# A minibinder against stage V sporulation protein S

The binder covered a helix and the neighbouring β-strands of stage V sporulation protein S, from an unclassified Clostridium. This surface mixed aromatic and sulfur-containing side chains with polar and charged ones.

Target sequence: MEISNEITSISSMNNRQTYVSKVGSKTDPIRLATSIQLSLKAGKNVQIMAMGKEAIFTASKAVCISQGFAEQNGLELHWKPSYKTVIGNEDGQPRSVMSWLTWVVD

Starting binder, 67 residues: MTAREFLDSVLEVLKAFGDPEGLERAKERLRRKLEENRGSESRRRSYREFVDFLEKNPEKIKEAMSQ

Folding the sequences together gives this model.
Amino acid sequence: MEISNEITSISSMNNRQTYVSKVGSKTDPIRLATSIQLSLKAGKNVQIMAMGKEAIFTASKAVCISQGFAEQNGLELHWKPSYKTVIGNEDGQPRSVMSWLTWVVD
Amino acid sequence: MTAREFLDSVLEVLKAFGDPEGLERAKERLRRKLEENRGSESRRRSYREFVDFLEKNPEKIKEAMSQ
Repeated sequence: MEISNEITSISSMNNRQTYVSKVGSKTDPIRLATSIQLSLKAGKNVQIMAMGKEAIFTASKAVCISQGFAEQNGLELHWKPSYKTVIGNEDGQPRSVMSWLTWVVD
Repeated sequence: MTAREFLDSVLEVLKAFGDPEGLERAKERLRRKLEENRGSESRRRSYREFVDFLEKNPEKIKEAMSQ
């Protein structure tokens, strides 16, 4: 599946690289949240993409958990959902995904 | 509001998607909790973005969930 890695509006605004990850239906939300936090501490934004009900709920859990981790570390994490259409590499069909952009506010 | 309470409230709103009366109640409940808990601007901002997204994109969200 071809997934667009276009820079989001936040990446343009804060001039940081954005790490992009696709969420699977069996992804552990706590491990994903930890991965998000590590990328944010490395100075990157994080974009999480998910399609289907289970992956979307997992992504929502992970960004909220990451926000809690950030607060414990004295950081202010924001997240913003959006909708994206991506083209599947295998079948060329458009697919509807939700996206969560996460970043730390300076 | 604790991070766990915020998480649970966000999921409550998402679960109520597709039920207009339930969705409005869940959004109002979360909004009230955030106003009463003044300790987290990041949660308030993320909540505003979340609600705005839900209100502007209902058919797109339904489509993504059905994938």

All structures and binding changes here came from computational prediction, not observation. Each candidate carried mutations in the binder and was compared with the template, the best design up to that point.

## 1. F53L and A64L

Binder F53 lay across target P81, S82, Y83 and M98, while A64 touched target S96 and V97 and made a backbone hydrogen bond with G52. The variant looked like neither a better nor a worse predicted binder, so the template stayed. L53 lost target M98, and L64 gained Y83 but lost the G52 bond. Gains and losses may have cancelled.

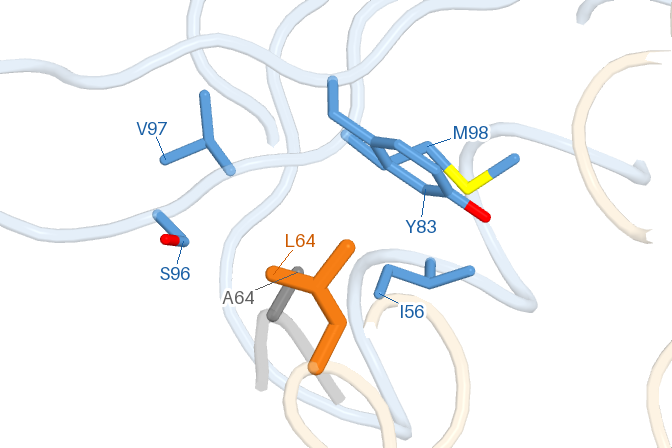
A64L near target Y83, S96 and V97, with the old side chain gray, the new one orange and target residues blue. Dashes in these pictures mark polar contacts in a single prediction; the discussion ignores those that don't recur across predictions.

## 2. L11F and S46L

Binder L11 rested on target K61, and S46 hydrogen-bonded to target Q67 and the W79 backbone. With these mutations, predicted affinity fell. F11 lay on target F57 instead. L46 packed against target Q67, L77 and W79 but no longer bonded to Q67, suggesting that extra packing could not replace the serine hydroxyl.

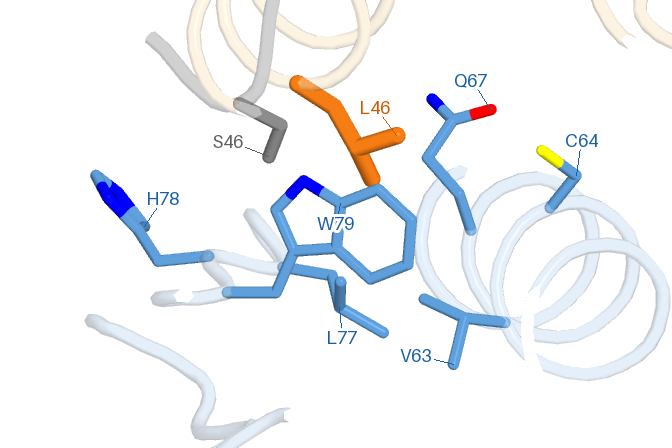
S46L beside target Q67, L77 and W79.

## 3. F50Y and Q67D

Binder F50 packed against target W79, and the binder's Q67 against target M51 and S96. After these mutations, the binder was predicted to bind more loosely. Y50 gained hydrogen bonds to target S60 and W100, while D67 only grazed the target. The shorter aspartate, or the cost of burying a hydroxyl, may have outweighed the new bonds.

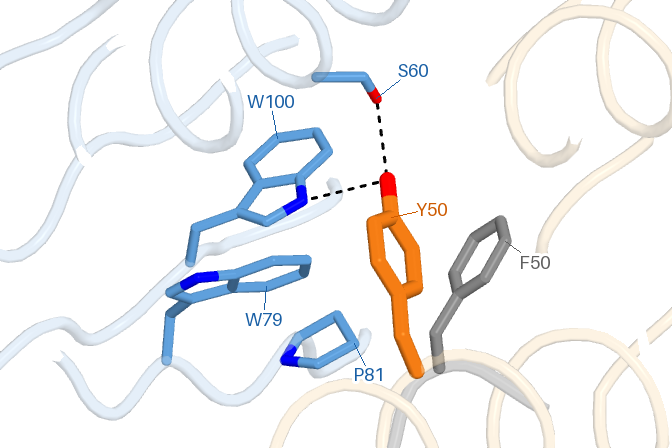
F50Y among target S60, W79, P81 and W100.

## 4. L14I and I61A

Binder L14 contacted target F57, and I61 contacted target M98. Predicted binding was worse than the template's. I14 kept target F57 and added K53, whereas A61 left M98 and bonded to Y83 through its backbone. Removing hydrophobic cover from the methionine was a plausible cost.

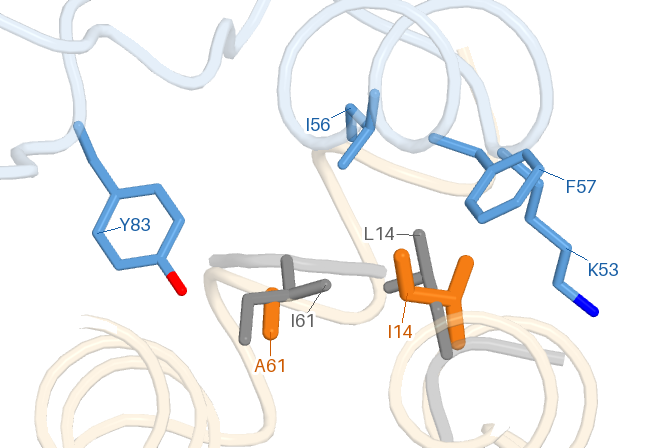
L14I and I61A near target K53, F57 and Y83, with the old binder overlaid on the new pose.

## 5. A3E and Q67D

Binder A3 only brushed target G68, while the binder's Q67 lay on target M51 and S96. The variant looked like a worse binder in the prediction. E3 remained peripheral and D67 made no lasting contact, again suggesting that aspartate was too short for this spot.

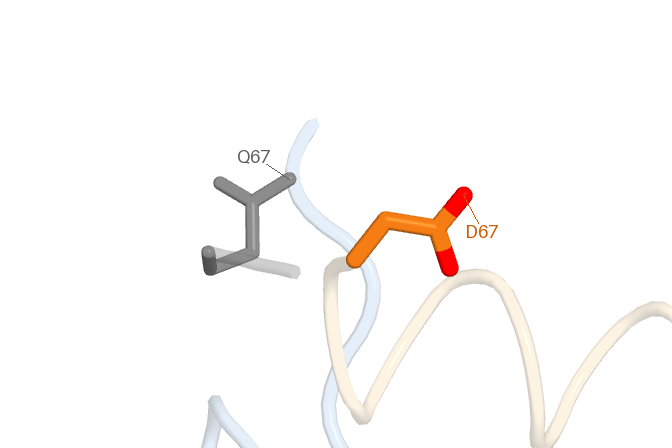
Q67D, with the old binder overlaid on the new pose and no target residue near enough to draw.

## 6. F6L and S46Y

Binder F6 packed against target C64 and W79, and S46 bonded to target Q67 and the W79 backbone. With this pair, computed affinity fell sharply. L6 lost steady contact, and Y46 touched target W79 without the serine's hydrogen bonds. Aromatic packing and a polar anchor were probably lost together.

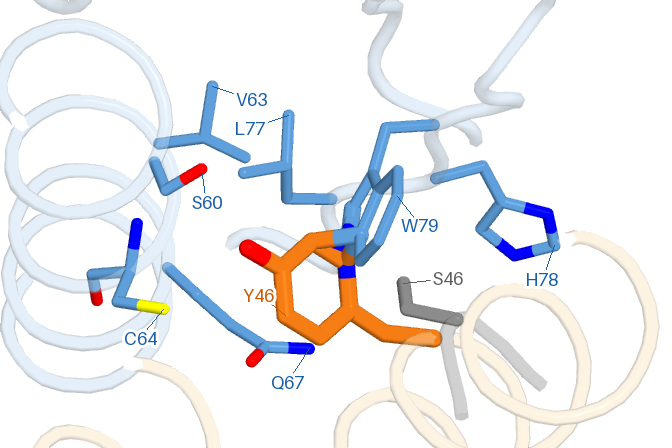
S46Y near target C64, Q67 and W79.

## 7. E49T and F53Y

Binder E49 leaned on target K80, and F53 covered target P81, S82, Y83 and M98. Afterwards, the binder was expected to bind far more loosely. No reliable pose emerged, so contacts could not explain the result. Threonine's weak helix preference or a poorly accommodated tyrosine hydroxyl might have contributed.

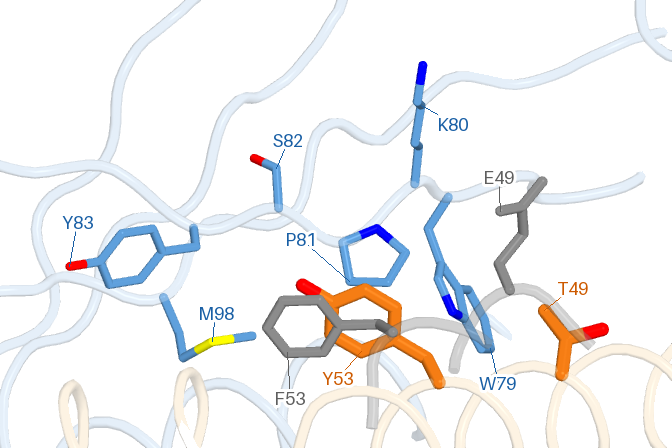
F53Y and E49T near target K80, P81, Y83 and M98.

## 8. F6L and E49I

Binder F6 sat on target C64 and W79, and E49 on target K80. Modelled binding was worse than the template's. L6 again lost its hold, and I49 only skimmed target K80 and P81. Leucine apparently lacked the aromatic ring's reach. The milder loss than in candidate 6 hinted that S46Y had been costly there.

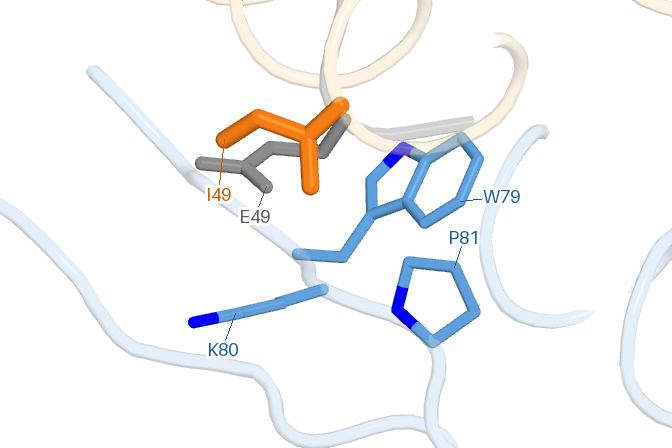
E49I beside target W79, K80 and P81.

## 9. E63S and Q67F

Binder E63 hydrogen-bonded to target S96, and the binder's Q67 touched target M51 and S96. The variant looked like a worse predicted binder. S63 hardly reached the target, and F67 lay on target M51 and G52. Both had drawn away from target S96, which probably suited longer polar neighbours.

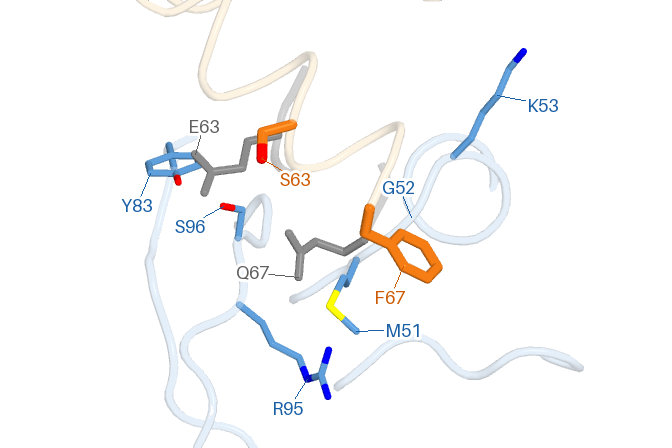
Q67F and E63S near target M51, G52 and S96.

## 10. S46Y and A64G

Binder S46 bonded to target Q67 and W79, while A64 sat against target S96 and V97 and bonded to G52. With these mutations, predicted affinity dropped steeply. The pose was too uncertain to read contacts from. Tyrosine may have crowded the serine's site, and glycine may have loosened the binder's last helix.

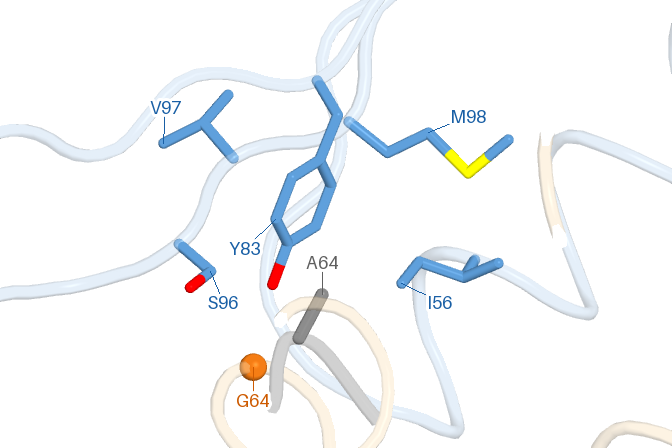
A64G near target I56, S96 and V97.

## 11. S46P and M65E

Binder S46 bonded to target Q67 and W79, while M65 packed on target I56 and made a backbone bond with K53. After this pair, the binder was predicted to bind much more loosely, and no dependable pose was found. Proline could have distorted the helix, and glutamate would have placed a charge against a hydrophobic residue.

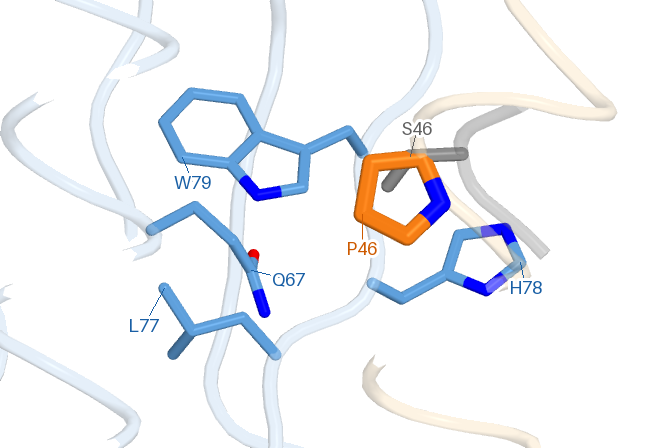
S46P beside target Q67, H78 and W79.

## 12. F6Y and E41R

Binder F6 packed against target C64 and W79, and E41 lay at the edge of contact with target E76. Predicted binding was far better than the template's, and this candidate became the template. Y6 kept target C64 and hydrogen-bonded to Q67 and W79, while R41 formed a salt bridge with target E76. A hydroxyl finding partners and a like-charge pairing turned attractive probably both helped, though neither mutation was tried alone.

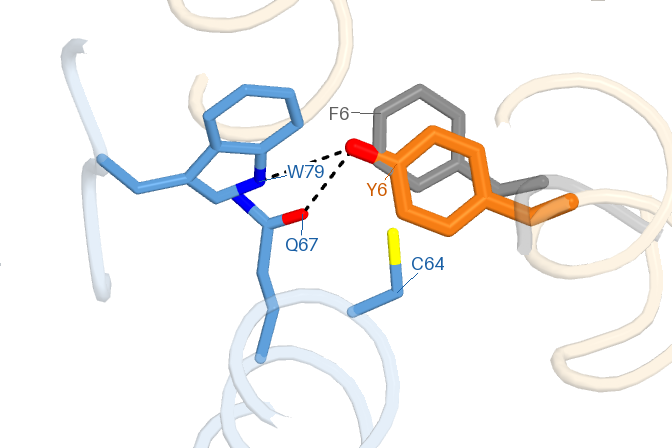
F6Y among target C64, Q67 and W79.

## 13. F50Y and A64I

Binder F50 rested on target W79, and A64 lay against target S96 and V97, bonding to G52. The variant looked like a far worse binder than the new template in the prediction. Y50 touched target W79 and M98 without a hydrogen bond to the target. I64 kept the G52 bond and reached target I56 and Y83, but left V97. Since leucine had been tolerated at position 64, isoleucine's β-branching or the tyrosine hydroxyl seemed likelier causes than size alone.

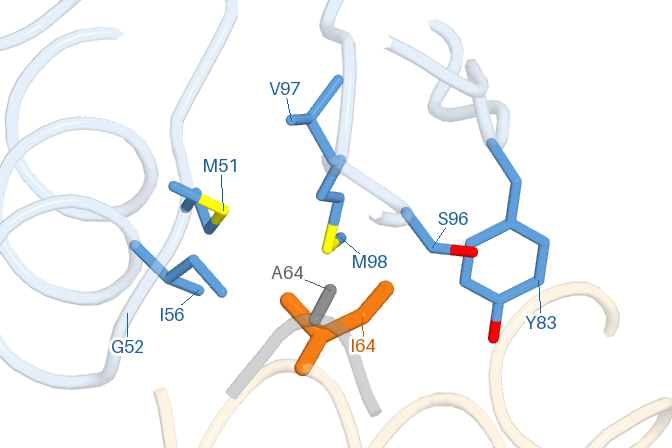
A64I among target G52, I56, Y83 and S96.

## 14. V10I and K15W

Binder V10 packed on target C64 and W79, and K15 on target F57. With these mutations, computed affinity fell. W15 added target K53, but I10 lost C64 and binder Y6 lost its bond to target W79. The larger isoleucine may have disturbed the neighbouring tyrosine.

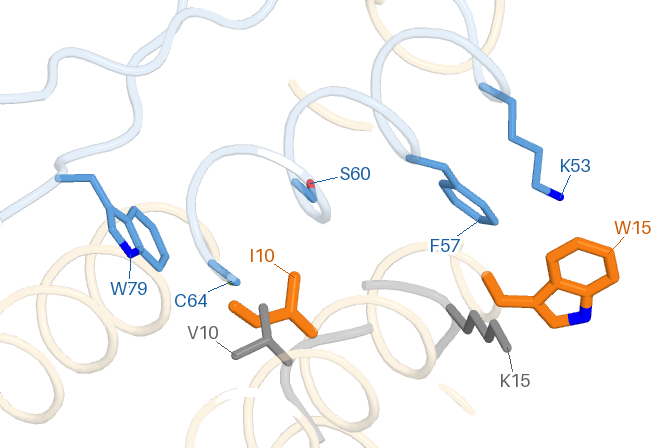
V10I and K15W near target K53, F57, C64 and W79.

## 15. L7M and F17Y

Binder L7 lay against target K61, C64 and I65, while F17 had no stable contact. After these mutations, the binder was predicted to bind tighter, and this candidate became the template. M7 kept the same partners, and Y17 just brushed target K53. Elsewhere, binder L11 reached target F57 and E63 bonded to target Y83. Flexible methionine may have let the helices settle better, but the contacts did not clearly explain the gain.

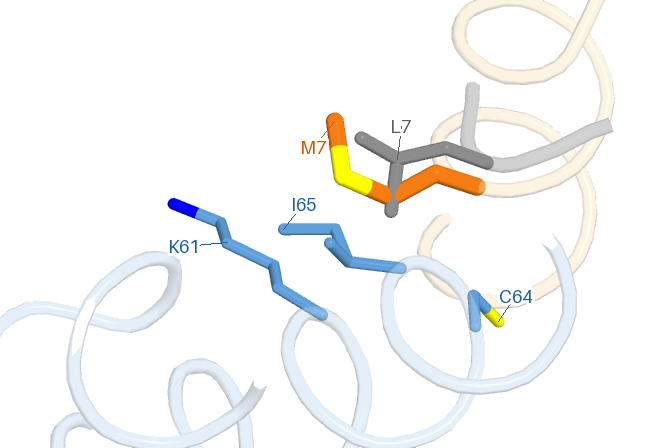
L7M against target K61, C64 and I65.

## 16. S42A and E49A

Binder S42 bonded to the target L77 backbone and, through its own backbone, to target Q67. Binder E49 touched target K80. Modelled binding was far worse than the template's. A42 kept only the Q67 bond, A49 scarcely met the target, and binder Y6 lost target C64 and Q67. The serine hydroxyl may have helped hold this region in place.

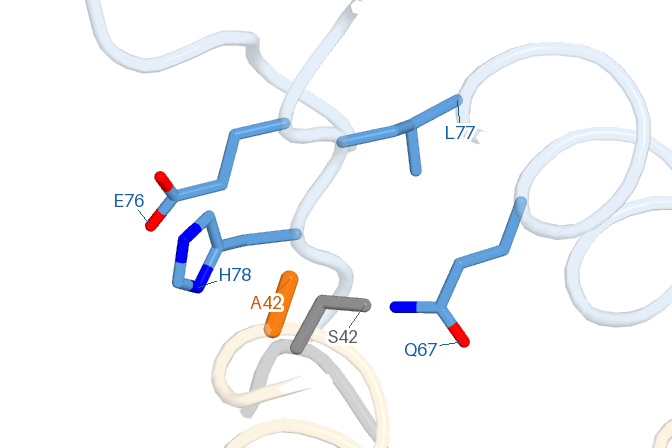
S42A near target Q67, E76, L77 and H78.

## 17. E49A and N57H

Binder E49 contacted target K80, while N57, in a loop, had no consistent partner. The variant looked about as good a predicted binder as the template, which was kept. A49 still touched target K80, and H57 packed on target Y83. Unless histidine masked a loss, the glutamate was dispensable, pointing to S42A as the larger cost in candidate 16.

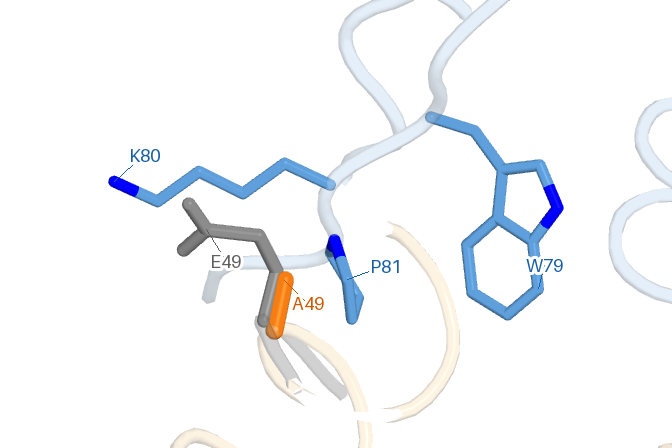
E49A beside target W79, K80 and P81.

## 18. R43N and E49Y

Binder R43 lightly touched target Q67 and E71, and E49 lay on target K80. With this pair, predicted affinity fell. N43 bonded to target E71 and Y49 spread over target E6, K80 and W103, but binder Y6 lost target C64 and Q67. The added contacts possibly came at the expense of that anchor.

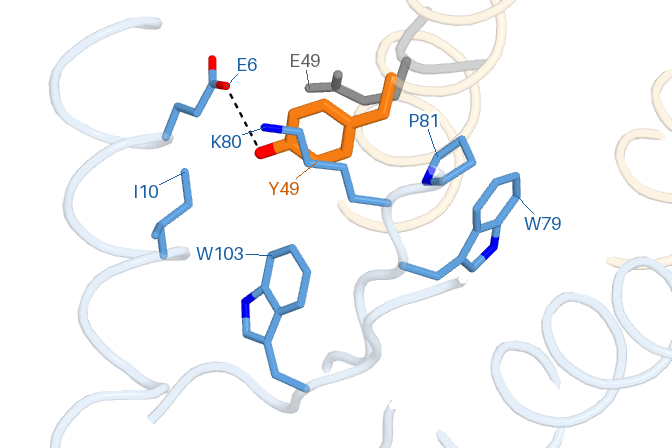
E49Y among target E6, K80 and W103.

## What the predictions favored

The best design was candidate 15, carrying F6Y, L7M, F17Y and E41R. It had a confidently modelled interface and was predicted to bind far better than the start.

Final binder: MTAREYMDSVLEVLKAYGDPEGLERAKERLRRKLEENRGSRSRRRSYREFVDFLEKNPEKIKEAMSQ

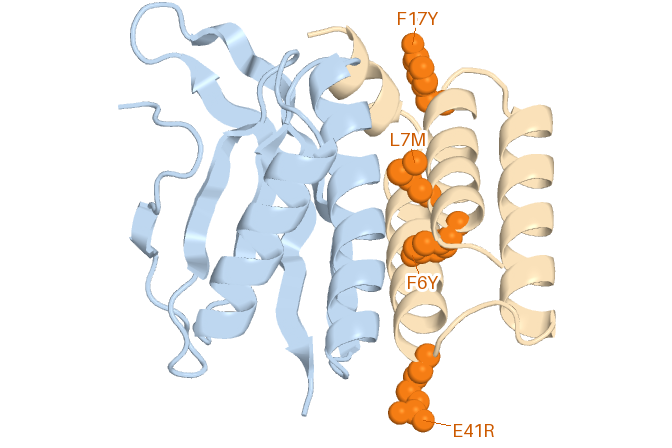
The final complex, with the target pale blue, the binder pale orange and side chains differing from the start as orange spheres.

The predictions favored a hydrogen-bonding aromatic at binder position 6, beside target C64, Q67 and W79, and a positive charge at 41, facing target E76. They also favored small hydroxyl side chains at binder 42 and 46, bonding to target Q67 and the strand backbone.

Hydrophobic binder residues carried much of the rest: M7, V10, L11 and L14 along the target helix, F50 on target W79, F53 and I61 over target M98, and M65 on target I56. Long polar side chains at binder 63 and 67 suited target S96.

Because mutations came in pairs, the warnings were tentative. The predictions disfavored replacing binder S42 or S46, and placing leucine at 6, tyrosine at 50, glycine or isoleucine at 64, or aspartate or phenylalanine at 67. Added contacts rarely paid off when existing anchors were lost.